A binder to this site on an actinomycete spore coat protein faced a mixed surface: aliphatic side chains exposed on β-strands, among arginines and acidic residues that are costly to bury without a partner. The starting binder was a nanobody.

Target sequence: MTRDFSFRGGLVGGRHGWTIGGEPDAPSRIDARPRLGDVEIWRFVVDLHHPVHLHLVDFRVLSRGGRAPAPHDVGRKDTVDLRPGEAVEVIARFDGYRGRYMFHCHNAEHEDMVMMANFETI

Starting nanobody: QVQLVQSGGGLVQAGGSLRLSCAASVRLSSLILMGWYRQAPGKQRELVADILDNGGTLYADSGKGRFTISRDNAKNTVYLQMNRLKPEDTAVYYCHAIPEEDLQDDAWGQGTQVTVSS

Backbone model:
Amino acid sequence: MTRDFSFRGGLVGGRHGWTIGGEPDAPSRIDARPRLGDVEIWRFVVDLHHPVHLHLVDFRVLSRGGRAPAPHDVGRKDTVDLRPGEAVEVIARFDGYRGRYMFHCHNAEHEDMVMMANFETI
Amino acid sequence: QVQLVQSGGGLVQAGGSLRLSCAASVRLSSLILMGWYRQAPGKQRELVADILDNGGTLYADSGKGRFTISRDNAKNTVYLQMNRLKPEDTAVYYCHAIPEEDLQDDAWGQGTQVTVSS
């Protein structure tokens, strides 16, 4: 499975806020349903600087800005730092237990403003 | 050790097409991902396309809409169909694979020169 997620600033309730896929977090909204044990490629695209963090799983960076990973991208990751206008592709195996987990911008201000999304392992 | 043997490539005029092939020494079902990278002289190696064992694909912007990755499990082979080639597509193309058992491992093909003349 290949999935795209856009991290952007935008209007949330008439005020500037932070979104993933054009939406702020909602506890009941599931943005992805990877099957337990499946491997997926996730593409993160950002407008500004956003460190992206996934719960549950580690991932490997496959590409950054269309190029092979930088030396600091090599290895197992739970967070990847994206620069303004950048896209990063990661590969992950969704192992472990069924459940709901988050992925979000790891910037404390953006996280406080609910720059979060959810996935459910099924 | 997974071995990847590439074939295809060569010289083509701009606007032309080429099909690259990459045969694996193991069944494709033991490889979670196969794909293609390319490297032009003086540039960093860049992603071209990937294909997962379940058929999911990823394309780099540089070839999107012109390049198609596909697999033939019976032949243990992955293909890159390149259409509407441009001089900027000139590079050495490398087949890549990630084994099912370790997502941190890699196998690389020997490289195939593609040259697109104007």
């Amino acid at each position: 499975m290949t999935r795209d997620f856009s991290f952007r600033g935008g209007l949330v309730g008439g005020r500037h806020g932070w979104t993933i896929g054009g939406e702020p977090d909602a506890p009941s909204r599931i943005d992805a349903r990877p099957r337990l044990g499946d491997v997926e490629i996730w593409r993160f695209v950002v407008d500004l600087h956003h460190p992206v963090h996934l719960h549950l799983v580690d991932f490997r960076v496959l590409s950054r800005g269309g190029r092979a990973p930088a030396p600091h991208d090599v290895g197992r990751k739970d967070t990847v730092d994206l620069r303004p206008g950048e896209a990063v592709e990661v590969i992950a195996r969704f192992d472990g237990y069924r459940g709901r987990y988050m992925f979000h911008c790891h910037n404390a201000e953006h996280e406080d403003m609910v720059m979060m999304a959810n996935f459910e392992t099924i | 050790q997974v071995q990847l043997v590439q074939s295809g490539g060569g010289l083509v005029q701009a606007g032309g097409s080429l099909r690259l092939s990459c045969a694996a020494s193991v069944r494709l079902s033991s490889l979670i991902l196969m794909g293609w990278y390319r490297q032009a002289p003086g540039k960093q190696r860049e992603l071209v396309a990937d294909i997962l064992d379940n058929g999911g694909t990823l394309y780099a912007d540089s070839g999107k809409g012109r390049f198609t990755i596909s697999r033939d499990n019976a032949k243990n082979t992955v293909y890159l169909q390149m259409n509407r080639l441009k001089p900027e597509d000139t590079a050495v193309y490398y087949c890549h694979a990630i084994p099912e058992e370790d997502l941190q491992d890699d196998a690389w093909g020997q490289g195939t020169q593609v040259t697109v003349s104007s």

All structures and binding outcomes here were predictions, with no experiments behind them. Numbering runs sequentially along each chain rather than by an antibody scheme.

Initially, CDR1 and CDR2 covered target Val39, Ile41 and Ile91, CDR3 met target Arg60, Arg76 and Arg93, and the framework lay along target Leu62 to Ala68. Each variant was made from the parent sequence, meaning the best design up to that point.

Predicted affinity following D50M, in CDR2, turned out higher. Asp50 had only grazed target Ile41 and Leu62, whereas methionine packed against Leu62, as binder Leu33 now did too. Binder Leu58 loosened its contacts. Removing a carboxylate from beside hydrophobic residues plausibly helped, and the mutation was kept.

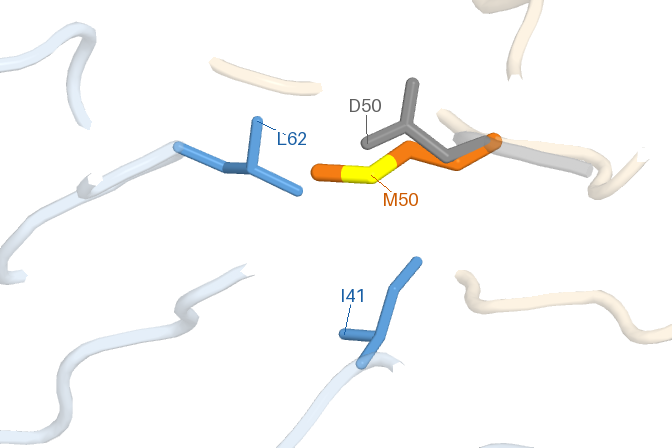
D50M beside target Ile41 and Leu62, with the old side chain gray, the new one orange and target residues blue. Here and below, any dashes link polar atoms that lie close in one sampled model; a bond that most other predictions lack is treated as absent in the text.

The model suggested that M50L, N54W and L103R left affinity far lower, and they were dropped. Leu103 had rested against target Ala92 and Arg93, where another arginine might be repelled. No reliable binding mode emerged, so the cause stayed uncertain.

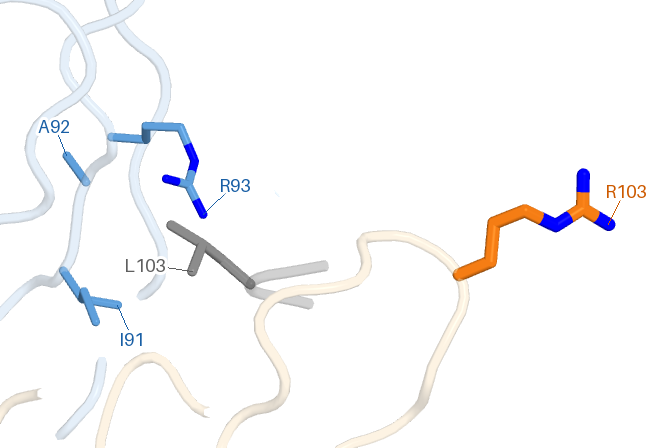
L103R, overlaid on the parent's pose, with target Ile91, Ala92 and Arg93.

Taken together, M50D, T57P, E100D and Q104D were predicted to disfavor binding strongly, and were discarded. They restored the charge at position 50, constrained the CDR2 backbone and altered residues touching target Arg93 and Arg76. Without a trustworthy complex, none could be singled out.

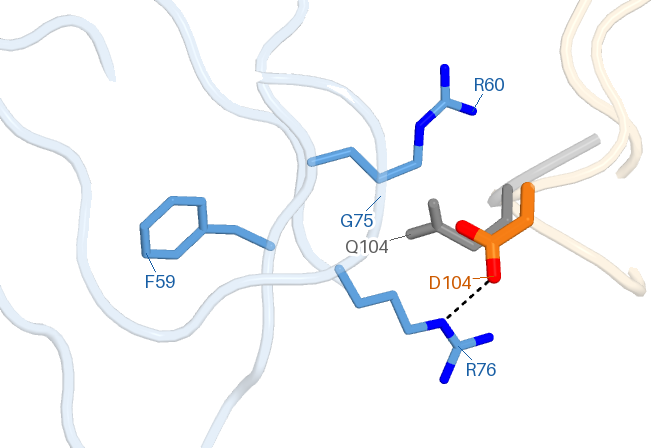
Q104D with target Phe59, Arg60, Gly75 and Arg76.

The variant carrying M50N, L58K and D102R was expected to associate about as readily as the parent sequence, which stayed in place. Lys58 formed a salt bridge with target Glu89, and Arg102 another with target Asp58, though near the like-charged Arg76. Possibly offsetting these, Asn50 lost methionine's packing on target Leu62, and CDR3 lost backbone hydrogen bonds to target Arg60 and Arg93.

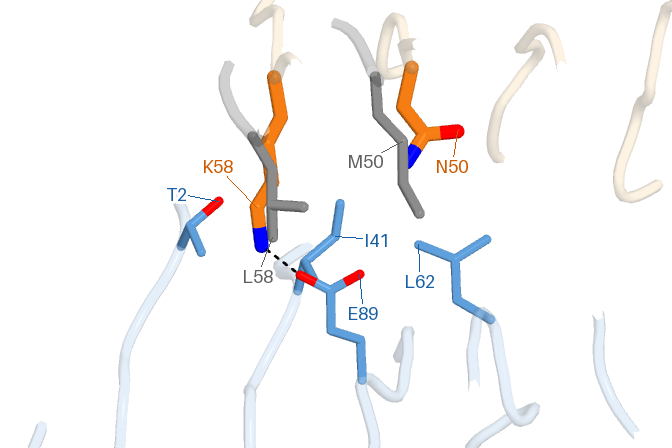
L58K and M50N with target Thr2, Ile41, Leu62 and Glu89.

When L33N, L58K and D102R were introduced, the modelled complex was tighter, and all three were carried forward. The same salt bridges formed and the same hydrogen bonds went, but Met50 remained and now reached target Ile41. In CDR1, Asn33 kept leucine's contact with target Ile91 while giving up Leu62. The advantage over the previous variant could have come from Asn33, Met50 or both.

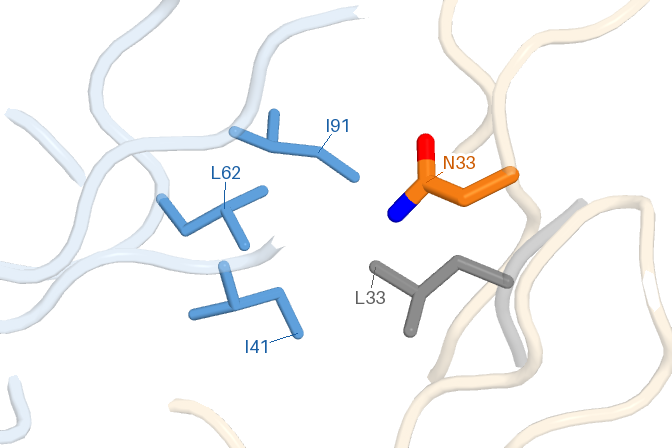
L33N with target Ile41, Leu62 and Ile91.

Computed affinity after N33W came out far lower, so Asn33 stayed. Tryptophan reached target Leu62 as well as Ile91, but binder Met50 and Ile32 lost their respective contacts with those residues. The large ring probably crowded its neighbors off the patch.

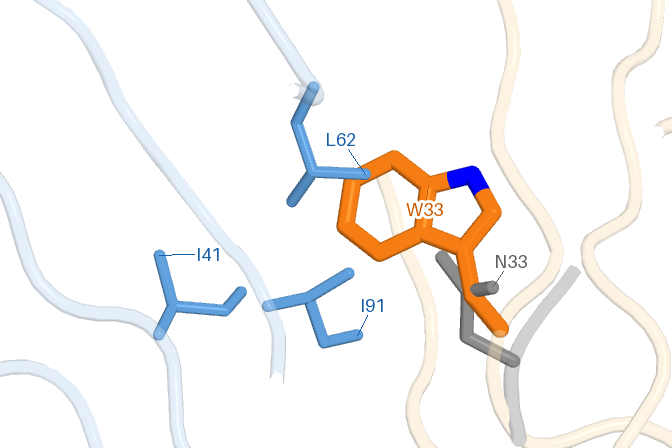
N33W with target Ile41, Leu62 and Ile91.

According to the model, K58L, E100D, R102D and D105E left affinity about where it was, and none was adopted. Leu58 gave up the salt bridge to target Glu89, and binder Met50 lost its packing. Position 102 switched partners from target Asp58 to Arg76, perhaps compensating. Asp100 still paired with target Arg93, while position 105 remained without a steady contact.

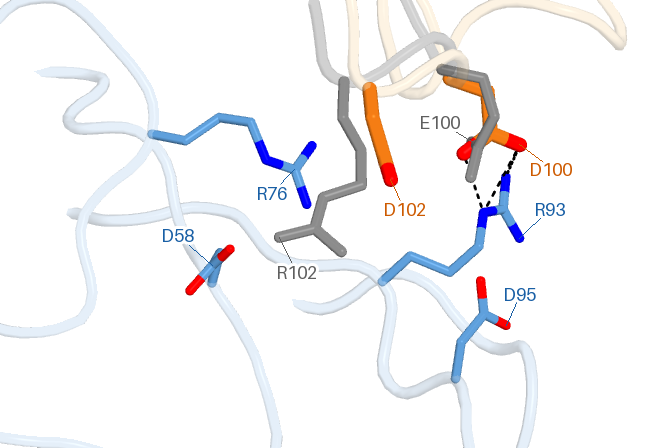
R102D and E100D with target Asp58, Arg76, Arg93 and Asp95.

Taken on its own, I98Y appeared to favor binding in the prediction, and it joined the parent sequence. Isoleucine at this CDR3 position had contacted only target Arg60. Tyrosine added packing against target Leu62 and Ile91 and a hydrogen bond to the Val61 backbone. A ring with a polar tip seemed to suit this strand, even though binder Asp106 lost its salt bridge to Arg60.

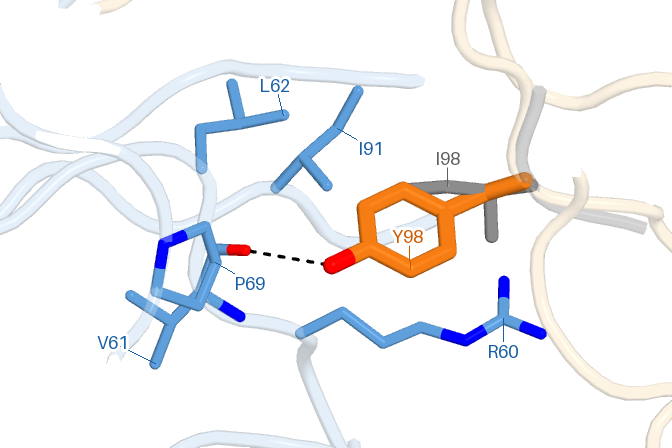
I98Y with target Arg60, Val61, Leu62, Pro69 and Ile91.

With I32L, M50N, E100D and R102D, the nanobody was predicted to associate more readily, and this variant became the parent sequence. Position 32 moved from target Val39 and Ile91 to Arg93, and Asn50 maintained contact with target Leu62. Asp100 kept the Arg93 salt bridge without approaching target Asp95, while Asp102 removed a positive charge beside target Arg76. Binder Leu52 also packed more broadly, and Asn54 hydrogen-bonded to target Asp38. Less repulsion may have contributed, although E100D and R102D had brought no net gain in an earlier combination.

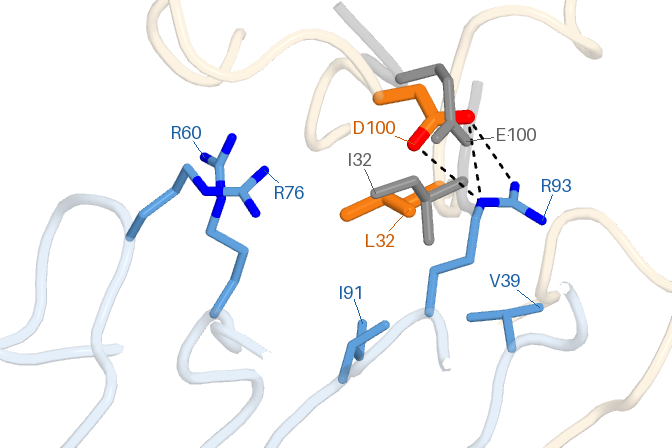
I32L and E100D with target Val39, Arg60, Arg76, Ile91 and Arg93.

When L31I was introduced, the complex was essentially no different in predicted strength, and the mutation was not kept. Leu31, in CDR1, had only brushed target Arg93, and isoleucine found no steady partner, consistent with a peripheral position.

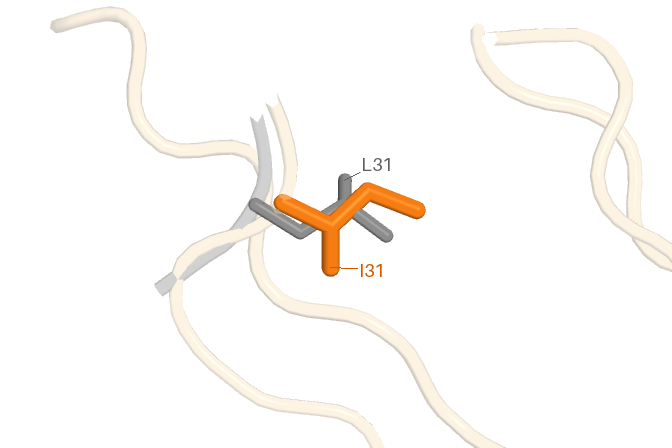
L31I, with no target residue near enough to draw.

Modelled affinity following N50T was about unchanged, so Asn50 remained. Threonine barely reached target Leu62, against which asparagine had packed. Binder Tyr98 regained target Ile91 while Asn54 lost its bond to target Asp38, possibly an even trade.

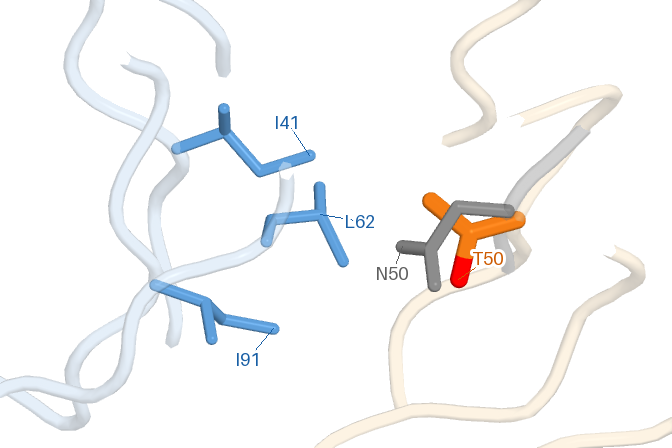
N50T with target Ile41, Leu62 and Ile91.

The model indicated that L52Y, K58Y, Y98N and P99L left affinity far below that of the parent sequence, which was retained. The set replaced the leucine covering target Val39, Ile41 and Ile91, the lysine paired with target Glu89 and the tyrosine bonded to target Val61. Any of these might have mattered, but the variant could not be placed with confidence.

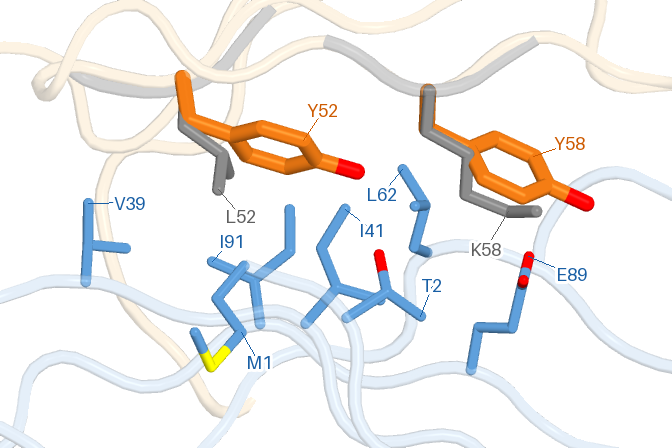
L52Y and K58Y, overlaid on the parent's pose, with target Val39, Ile41, Glu89 and Ile91.

By itself, D106E appeared neutral for predicted binding and was not adopted. The longer CDR3 side chain packed against target Val74, which aspartate had only skimmed, but this loop contact apparently added little.

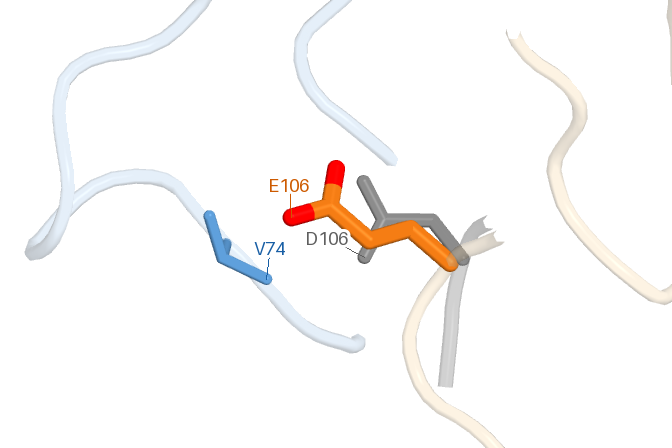
D106E with target Val74.

The variant combining L32A, L52P, K58I and Q104N was computed to associate far less readily and was set aside. Pro52 kept only target Ile41 from leucine's broad footprint, Ala32 left target Arg93 for Val39, and Ile58 could not pair with target Glu89. Binder Asp53 also lost its salt bridge to Arg93. New hydrogen bonds, including one from Asn104 to target Arg60, evidently did not compensate.

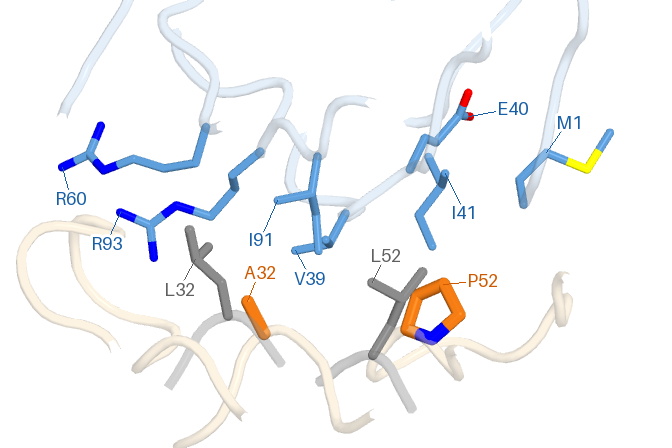
L52P and L32A with target Val39, Glu40, Ile41, Ile91 and Arg93.

Once L52T, D53F and Y98H were introduced, the predicted complex was weaker, and the parent sequence stood. Thr52 held target Val39 and Ile41 but lost Glu40 and Ile91. Phe53 exchanged the salt bridge with target Arg93 for packing against Val39, and His98 kept target Arg60 without the Val61 hydrogen bond. Each gave something up, so the blame could not be divided.

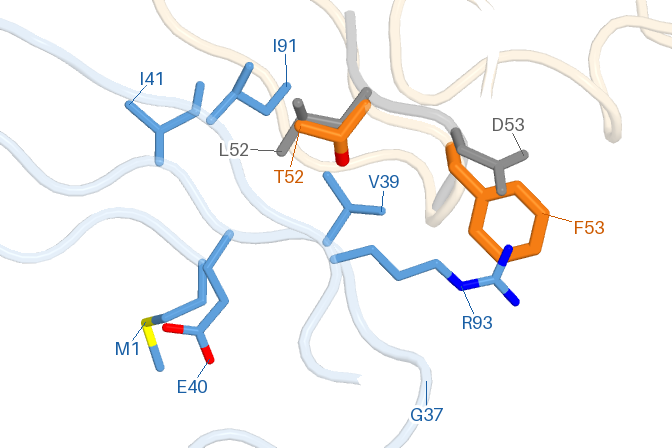
L52T and D53F with target Val39, Glu40, Ile41, Ile91 and Arg93.

Predicted affinity following D106V turned out much the same, and Asp106 stayed. Valine, like aspartate, hardly touched target Val74, suggesting that this position did not need a charge.

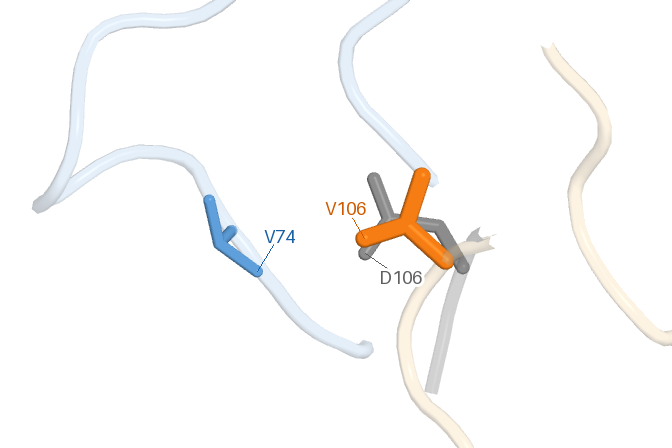
D106V with target Val74.

The best design overall carried I32L, L33N, D50N, L58K, I98Y and E100D relative to the start. It was predicted to bind far better than the starting nanobody, with moderate confidence in the modelled interface.

Final sequence: QVQLVQSGGGLVQAGGSLRLSCAASVRLSSLLNMGWYRQAPGKQRELVANILDNGGTKYADSGKGRFTISRDNAKNTVYLQMNRLKPEDTAVYYCHAYPDEDLQDDAWGQGTQVTVSS

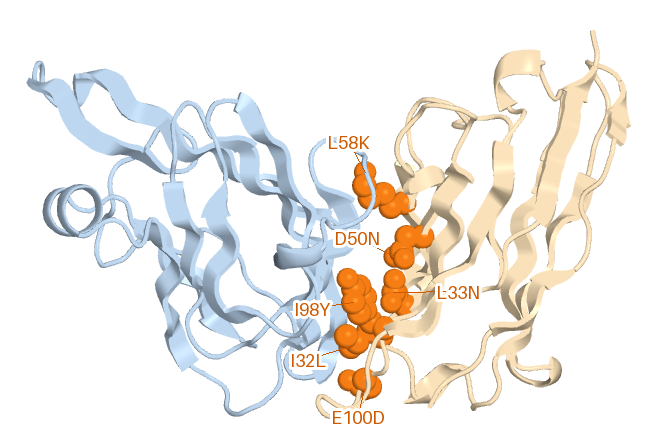
The whole final complex, with the target pale blue, the binder pale orange and side chains that differ from the start as orange spheres.

The predictions favored a binder that covered the aliphatic patch and paired with the charges around it. The clearest single gain was binder Tyr98, lying against target Arg60 and hydrogen-bonding to the Val61 backbone. Beside target Leu62, binder position 50 did better with methionine than aspartate, and later accepted asparagine or threonine, suggesting a preference for an uncharged side chain. Next to target Ile91, position 33 suited compact asparagine far better than tryptophan.

On the less direct evidence of combined mutations, the predictions also favored Leu52 across target Val39, Ile41 and Ile91, with Leu32, Asp53 and Asp100 around target Arg93. Lys58 paired with target Glu89, though it was replaceable in one combination. Framework Tyr37, Gln44, Arg45 and Leu47 held the target's Leu62 to Ala68 stretch but were never varied, while binder positions 31 and 106 tolerated the changes tried. The things to avoid were bulk at 33, an acid at 50, and combinations that stripped away the packing of Leu52 or the hydrogen bond of Tyr98.